The target is a methyltransferase: MSEPSASSSATAVRSGALALTWTGKRLPLQVLRSAAGQYIGTQDDEGPVSRESVEYFPTHLAAQRALDTHAWTQRAHP

The starting minibinder was: SDEEFIKEFVKMFKESLKGVAEDMGKEDEGYSLEELLERQARTWFKAVEEELGEINPELAKELLKKLKENFEELKKELLKEQ

Predicted structure:
Amino acid sequence: MSEPSASSSATAVRSGALALTWTGKRLPLQVLRSAAGQYIGTQDDEGPVSRESVEYFPTHLAAQRALDTHAWTQRAHP
Amino acid sequence: SDEEFIKEFVKMFKESLKGVAEDMGKEDEGYSLEELLERQARTWFKAVEEELGEINPELAKELLKKLKENFEELKKELLKEQ
């Protein structure tokens, strides 16, 4: 008899919806850099996989705060 | 210098708005270009207020003024043909 312990550990880092939908990869959301600014996205051991946020942020701190507070806009497609 | 910092920050801001507008050329889920540009600008205003506002309030005030002026100008340009 095994019970999932997911309810108490459900605070795991959220994964990228576009990465999952379009590549099948369950990858954690994180702050990444681009020429247009910081963004919220995903990467694997070969590099960036998806850009998840509409917004580009001016600093890593601004992007991380947005990620932590869900103050960002999910892109609809890659 | 403060002048160079403001100039570079405004340049980055403009590039970010153009990036949002370029991305909007694809299908979205009910957002207008104007709404997305306003969200983008608000994100940068908030960052300036939170990260610079207590450390150097005079610089933050000047930078916000420049961002808002440039935003209104660029927003009109992007909405005109996008």

All structures and binding outcomes here were predicted by computation, and none was measured.

The first round put histidine in place of the binder's Thr43 and leucine in place of Trp44. Predicted binding was much weaker. Both original residues had rested on the target's Phe57, and the tryptophan had also covered Pro58 and hydrogen-bonded to the Tyr56 backbone. Leucine's side chain cannot make that bond, a plausible cost, though the variant could not be placed reliably.

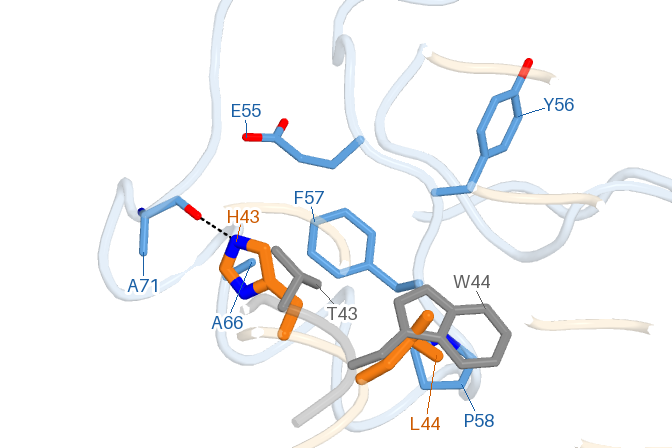
Histidine and leucine in place of Thr43 and Trp44 near target Tyr56, Phe57 and Pro58, with old side chains gray, new ones orange and target residues blue. Throughout, dashed lines are the polar contacts of just the one model drawn; some don't hold up in repeat predictions, and the text doesn't count them.

Round two, again from the starting design, tried threonine in place of Ser16 and glutamine in place of Val20. Predicted affinity fell. Glutamine bonded to the target's Val54 backbone but gave up valine's packing on Tyr56, while threonine found no lasting partner. Binder Asp23 also lost its hydrogen bond to that tyrosine, suggesting a poor trade.

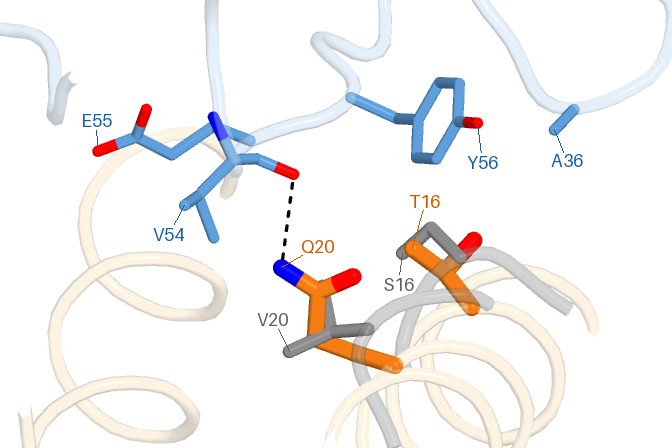
Threonine and glutamine in place of Ser16 and Val20, near target Val54 and Tyr56.

Next came proline in place of Glu29, valine in place of Gln40 and aspartate in place of Glu51. The modelled interaction got far weaker. Valine lay against target Glu55 but could not keep glutamine's bond to the Tyr56 backbone. The shorter aspartate left target Thr59, Leu61 and Ala62 for a salt bridge with Arg65, and proline made no stable contact.

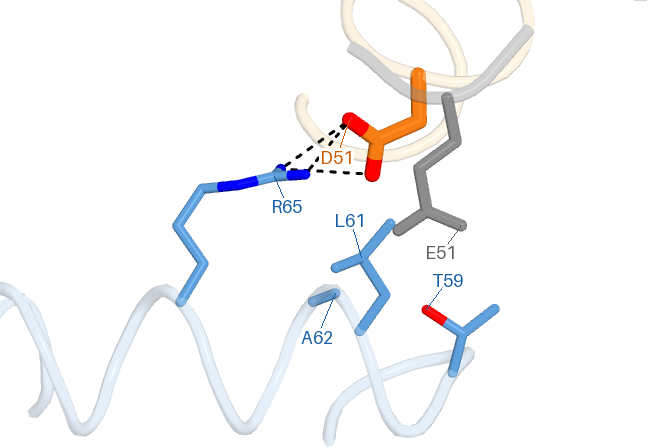
Aspartate in place of Glu51, with target Thr59, Leu61, Ala62 and Arg65.

With arginine in place of both Met12 and Glu50, the binder was predicted to bind more tightly, and it became the current lead. Arg12 donated a hydrogen bond to the target's Pro58 backbone, where methionine had made no lasting contact, and binder Glu29 gained one to the Ala76 backbone. These gains may have outweighed the like-charge pairing of Arg50, which packed against target Arg65 where a salt bridge had been.

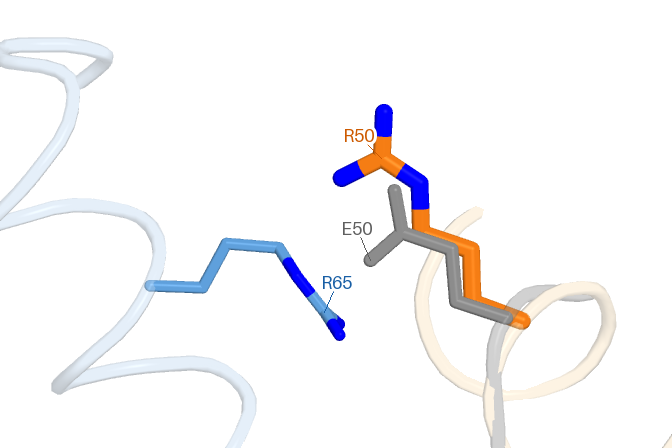
Arginine in place of Glu50, beside target Arg65.

Round five placed asparagine in place of Arg50 and serine in place of Glu51. Predicted affinity fell sharply. Asparagine only grazed target Arg65, and serine lost glutamate's hold on Thr59, Leu61 and Ala62, probably for lack of reach. Binder Phe9 also came off the target's Pro58.

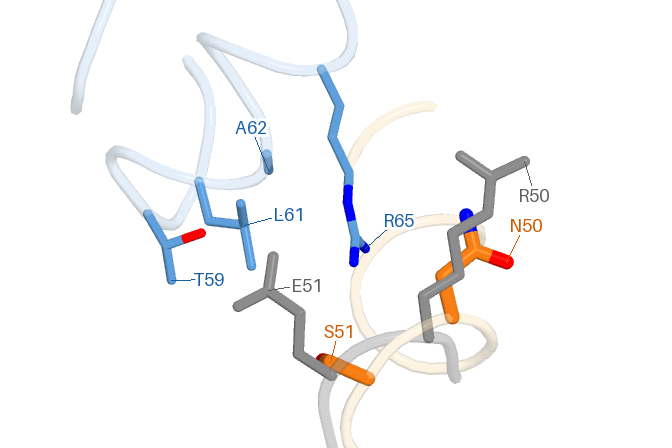
Asparagine and serine in place of Arg50 and Glu51, near target Thr59, Leu61 and Arg65.

Methionine in place of Glu29 and lysine in place of Arg39 followed. Predicted binding was stronger, and both mutations were kept. Hydrogen bonds to the target's Ala76 backbone and Thr73 gave way to packing, with methionine on Val54 and lysine on Glu55. Covering a hydrophobic valine or bringing a positive charge near glutamate could each have helped.

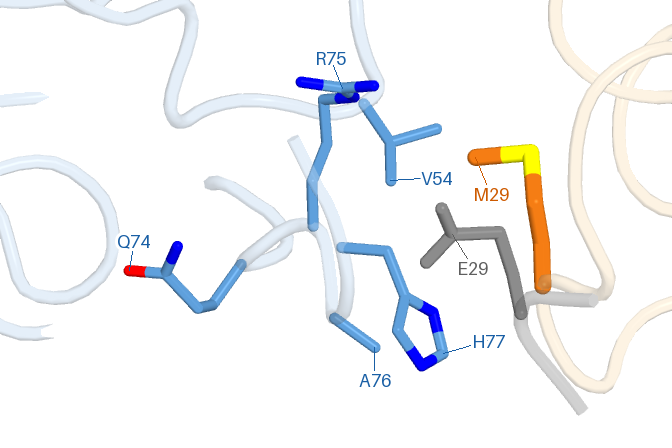
Methionine in place of Glu29, with target Val54, Arg75 and Ala76.

Round seven put alanine in place of Glu27 and glycine in place of Glu51. The predicted effect was strongly negative. Alanine forfeited a salt bridge with target Arg75, and glycine had no side chain to offer Thr59, Leu61 or Ala62. New packing between binder Met29 and target Arg75 apparently could not compensate.

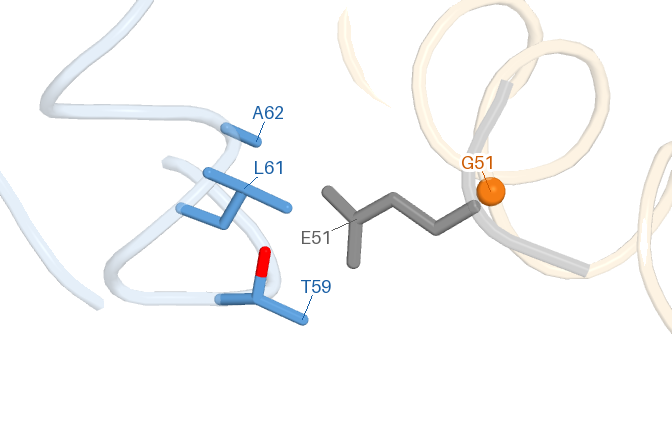
Glycine in place of Glu51, near target Thr59, Leu61 and Ala62.

Lysine in place of Arg12, isoleucine in place of Val20 and glycine in place of Glu51 were then tried together. This variant was predicted to bind much more weakly. Isoleucine reached both Val54 and Tyr56 on the target, but lysine dropped the bond to the Pro58 backbone and glycine again left Thr59 unattended. The damage probably lay around these last two target residues.

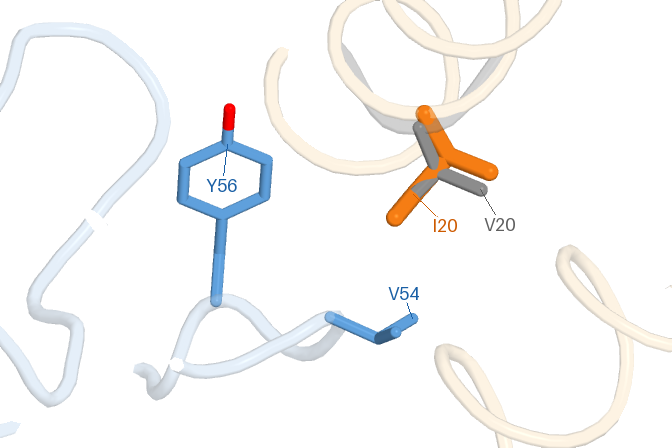
Isoleucine in place of Val20, with target Val54 and Tyr56.

In round nine, methionine went in place of Phe9 and leucine in place of Glu15. Predicted affinity dropped steeply. Leucine merely brushed target Ala35 and Ala36, as glutamate had. Methionine, however, lost the aromatic ring's packing on target Pro58, and binder Arg12 lost its bond there too, making position 9 the likelier cause.

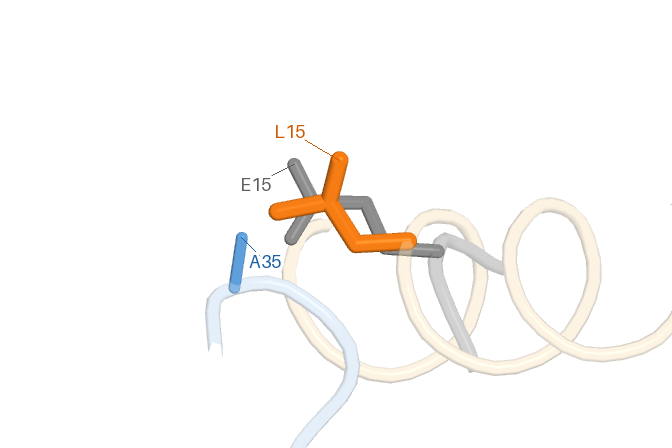
Leucine in place of Glu15, beside target Ala35.

Round ten combined asparagine in place of Gln40, lysine in place of Thr43 and glutamate in place of Arg50. The modelled interaction got stronger, making this the current lead. Asparagine preserved the bond to the target's Tyr56 backbone. Lysine kept threonine's contact with Phe57 while also lying along Glu55 and bonding to the Ala71 backbone, and glutamate restored the Arg65 salt bridge. Binder Ser16 and Leu36 settled onto target Tyr56 and Val54, respectively. Longer reach and better-matched charges may both have contributed.

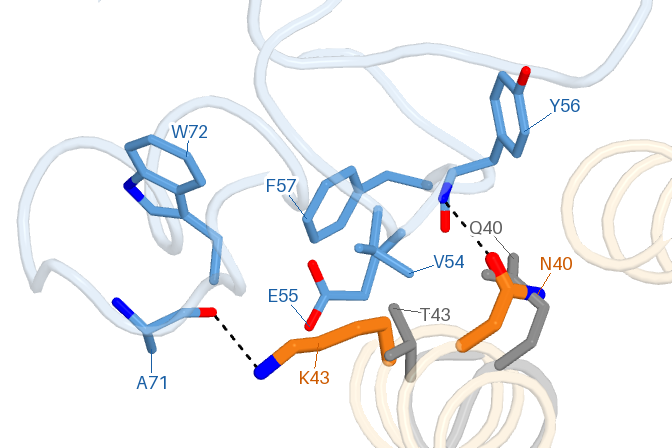
Asparagine and lysine in place of Gln40 and Thr43, with target Glu55, Tyr56, Phe57 and Ala71.

Aspartate then went in place of both Ser16 and Glu51. Predicted binding was far weaker, and no dependable bound arrangement emerged. The serine had sat against target Tyr56, where a charge might be hard to bury, and the glutamate had engaged Thr59 and Leu61.

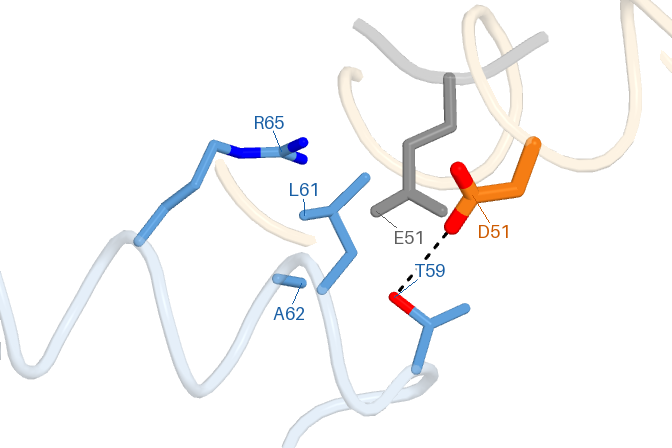
Aspartate in place of Glu51, near target Thr59, Leu61 and Arg65.

Round twelve introduced tyrosine in place of Met29, histidine in place of Asn40 and methionine in place of Ala47. Predicted affinity fell a long way. In the current lead, these positions met the target's Ala76, Tyr56 backbone and Pro58, respectively. Each replacement was bulkier, so crowding is plausible, but the variant's placement was too uncertain to confirm it.

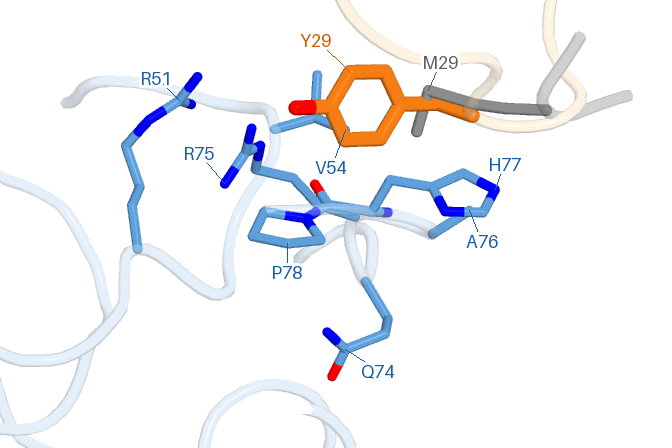
Tyrosine in place of Met29, overlaid on the earlier design's pose near target Val54, Arg75 and Ala76.

With arginine in place of both Glu27 and Lys39, and aspartate in place of Glu51, predicted binding was about the same, and the current lead stayed. Position 27 still only skimmed target His77. Aspartate again traded the target's Thr59 and Leu61 for Arg65, while Arg39 turned lysine's packing on target Thr73 into a hydrogen bond and added contact with Glu55. Gains and losses may have cancelled.

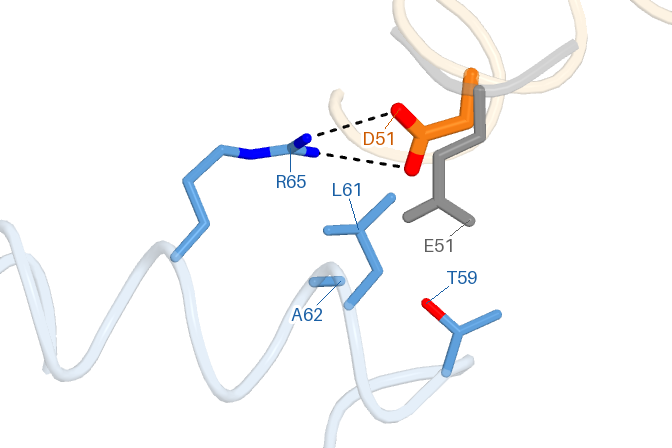
Aspartate in place of Glu51, alongside target Thr59, Leu61, Ala62 and Arg65.

Round fourteen tested asparagine in place of Arg12, glutamine in place of Glu15 and phenylalanine in place of Glu27. Predicted affinity hardly moved, and none was kept. Asparagine lost the bond to the target's Pro58 backbone, but glutamine, where glutamate had made only faint contact, packed against Ala35 and bonded to its backbone, perhaps an even exchange. Phenylalanine found no steady partner.

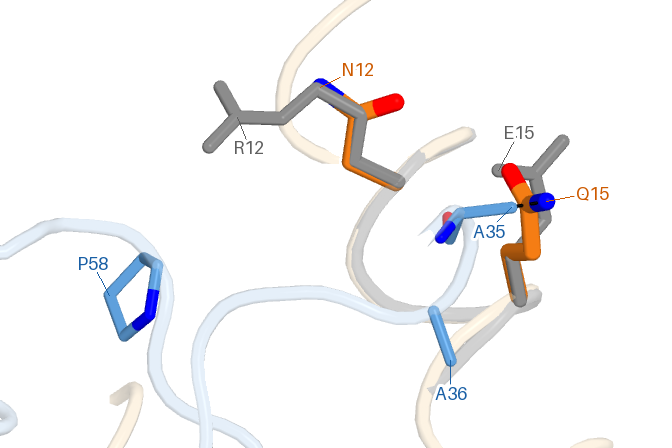
Asparagine and glutamine in place of Arg12 and Glu15, with target Ala35, Ala36 and Pro58.

Tyrosine in place of Glu15 and tryptophan in place of Ser16 came next. The modelled interaction became much weaker, with no trustworthy structure for the complex. Glutamate had only grazed target Ala35 and Ala36, but the small serine had fitted against Tyr56, where tryptophan probably lacked room.

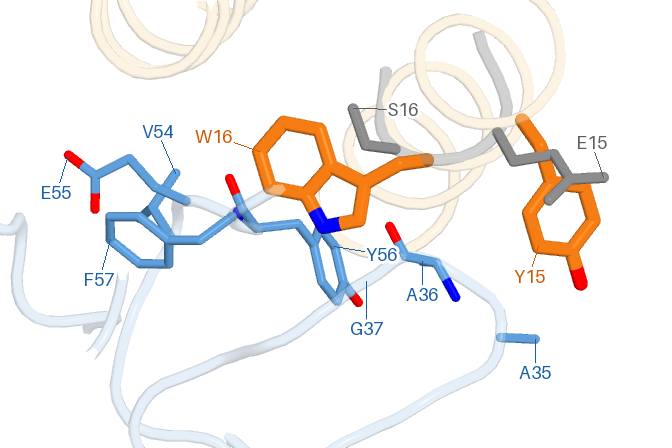
Tyrosine and tryptophan in place of Glu15 and Ser16, overlaid on the earlier design's pose near target Ala35, Ala36 and Tyr56.

Round sixteen put histidine in place of Lys26 and tryptophan in place of Glu51. The predicted effect was heavily negative. Histidine eased a like-charge encounter with target Arg75 but lost lysine's bond to the Pro78 backbone. Tryptophan kept none of glutamate's contacts with target Thr59 and Leu61, suggesting that bulk was no substitute for a well-placed carboxylate.

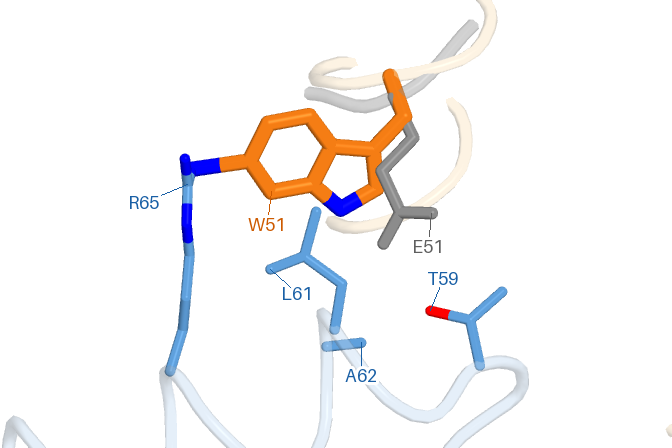
Tryptophan in place of Glu51, near target Thr59, Leu61 and Ala62.

The best design overall was the one from round ten, predicted to bind far more tightly than the start. It carried Arg12, Met29, Lys39, Asn40 and Lys43, with position 50 back at glutamate.

Its sequence was: SDEEFIKEFVKRFKESLKGVAEDMGKEDMGYSLEELLEKNARKWFKAVEEELGEINPELAKELLKKLKENFEELKKELLKEQ

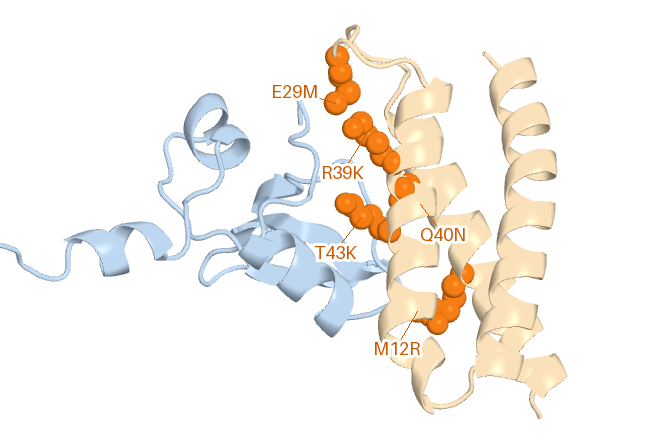
The final complex, with the target pale blue, the binder pale orange and side chains that differ from the start as orange spheres.

The predictions favor a binder that surrounds the target's loop from Val54 to Thr59. That means aromatic Phe9 and Trp44 and a small Ala47 against target Pro58, compact Ser16 and Val20 against target Tyr56, and a long Lys43 across target Glu55 and Phe57. Hydrogen-bond donors at binder positions 12, 40 and 44 engage the loop's backbone. On the flanks, the predictions favor acids: binder Glu51 for target Thr59 and Leu61, and binder Asp23 for target Arg51 and Arg75. Binder Glu50 pairs with target Arg65, though arginine was tolerated there.

Because mutations always came in groups, individual roles remain inferences. Still, the predictions argue against losing the rings at binder positions 9 and 44, adding bulk or charge at 16, or enlarging 29, 40 and 47 together. Every variant without an acid at binder position 51 was predicted to bind much more weakly, and even with aspartate, the best result was to break even.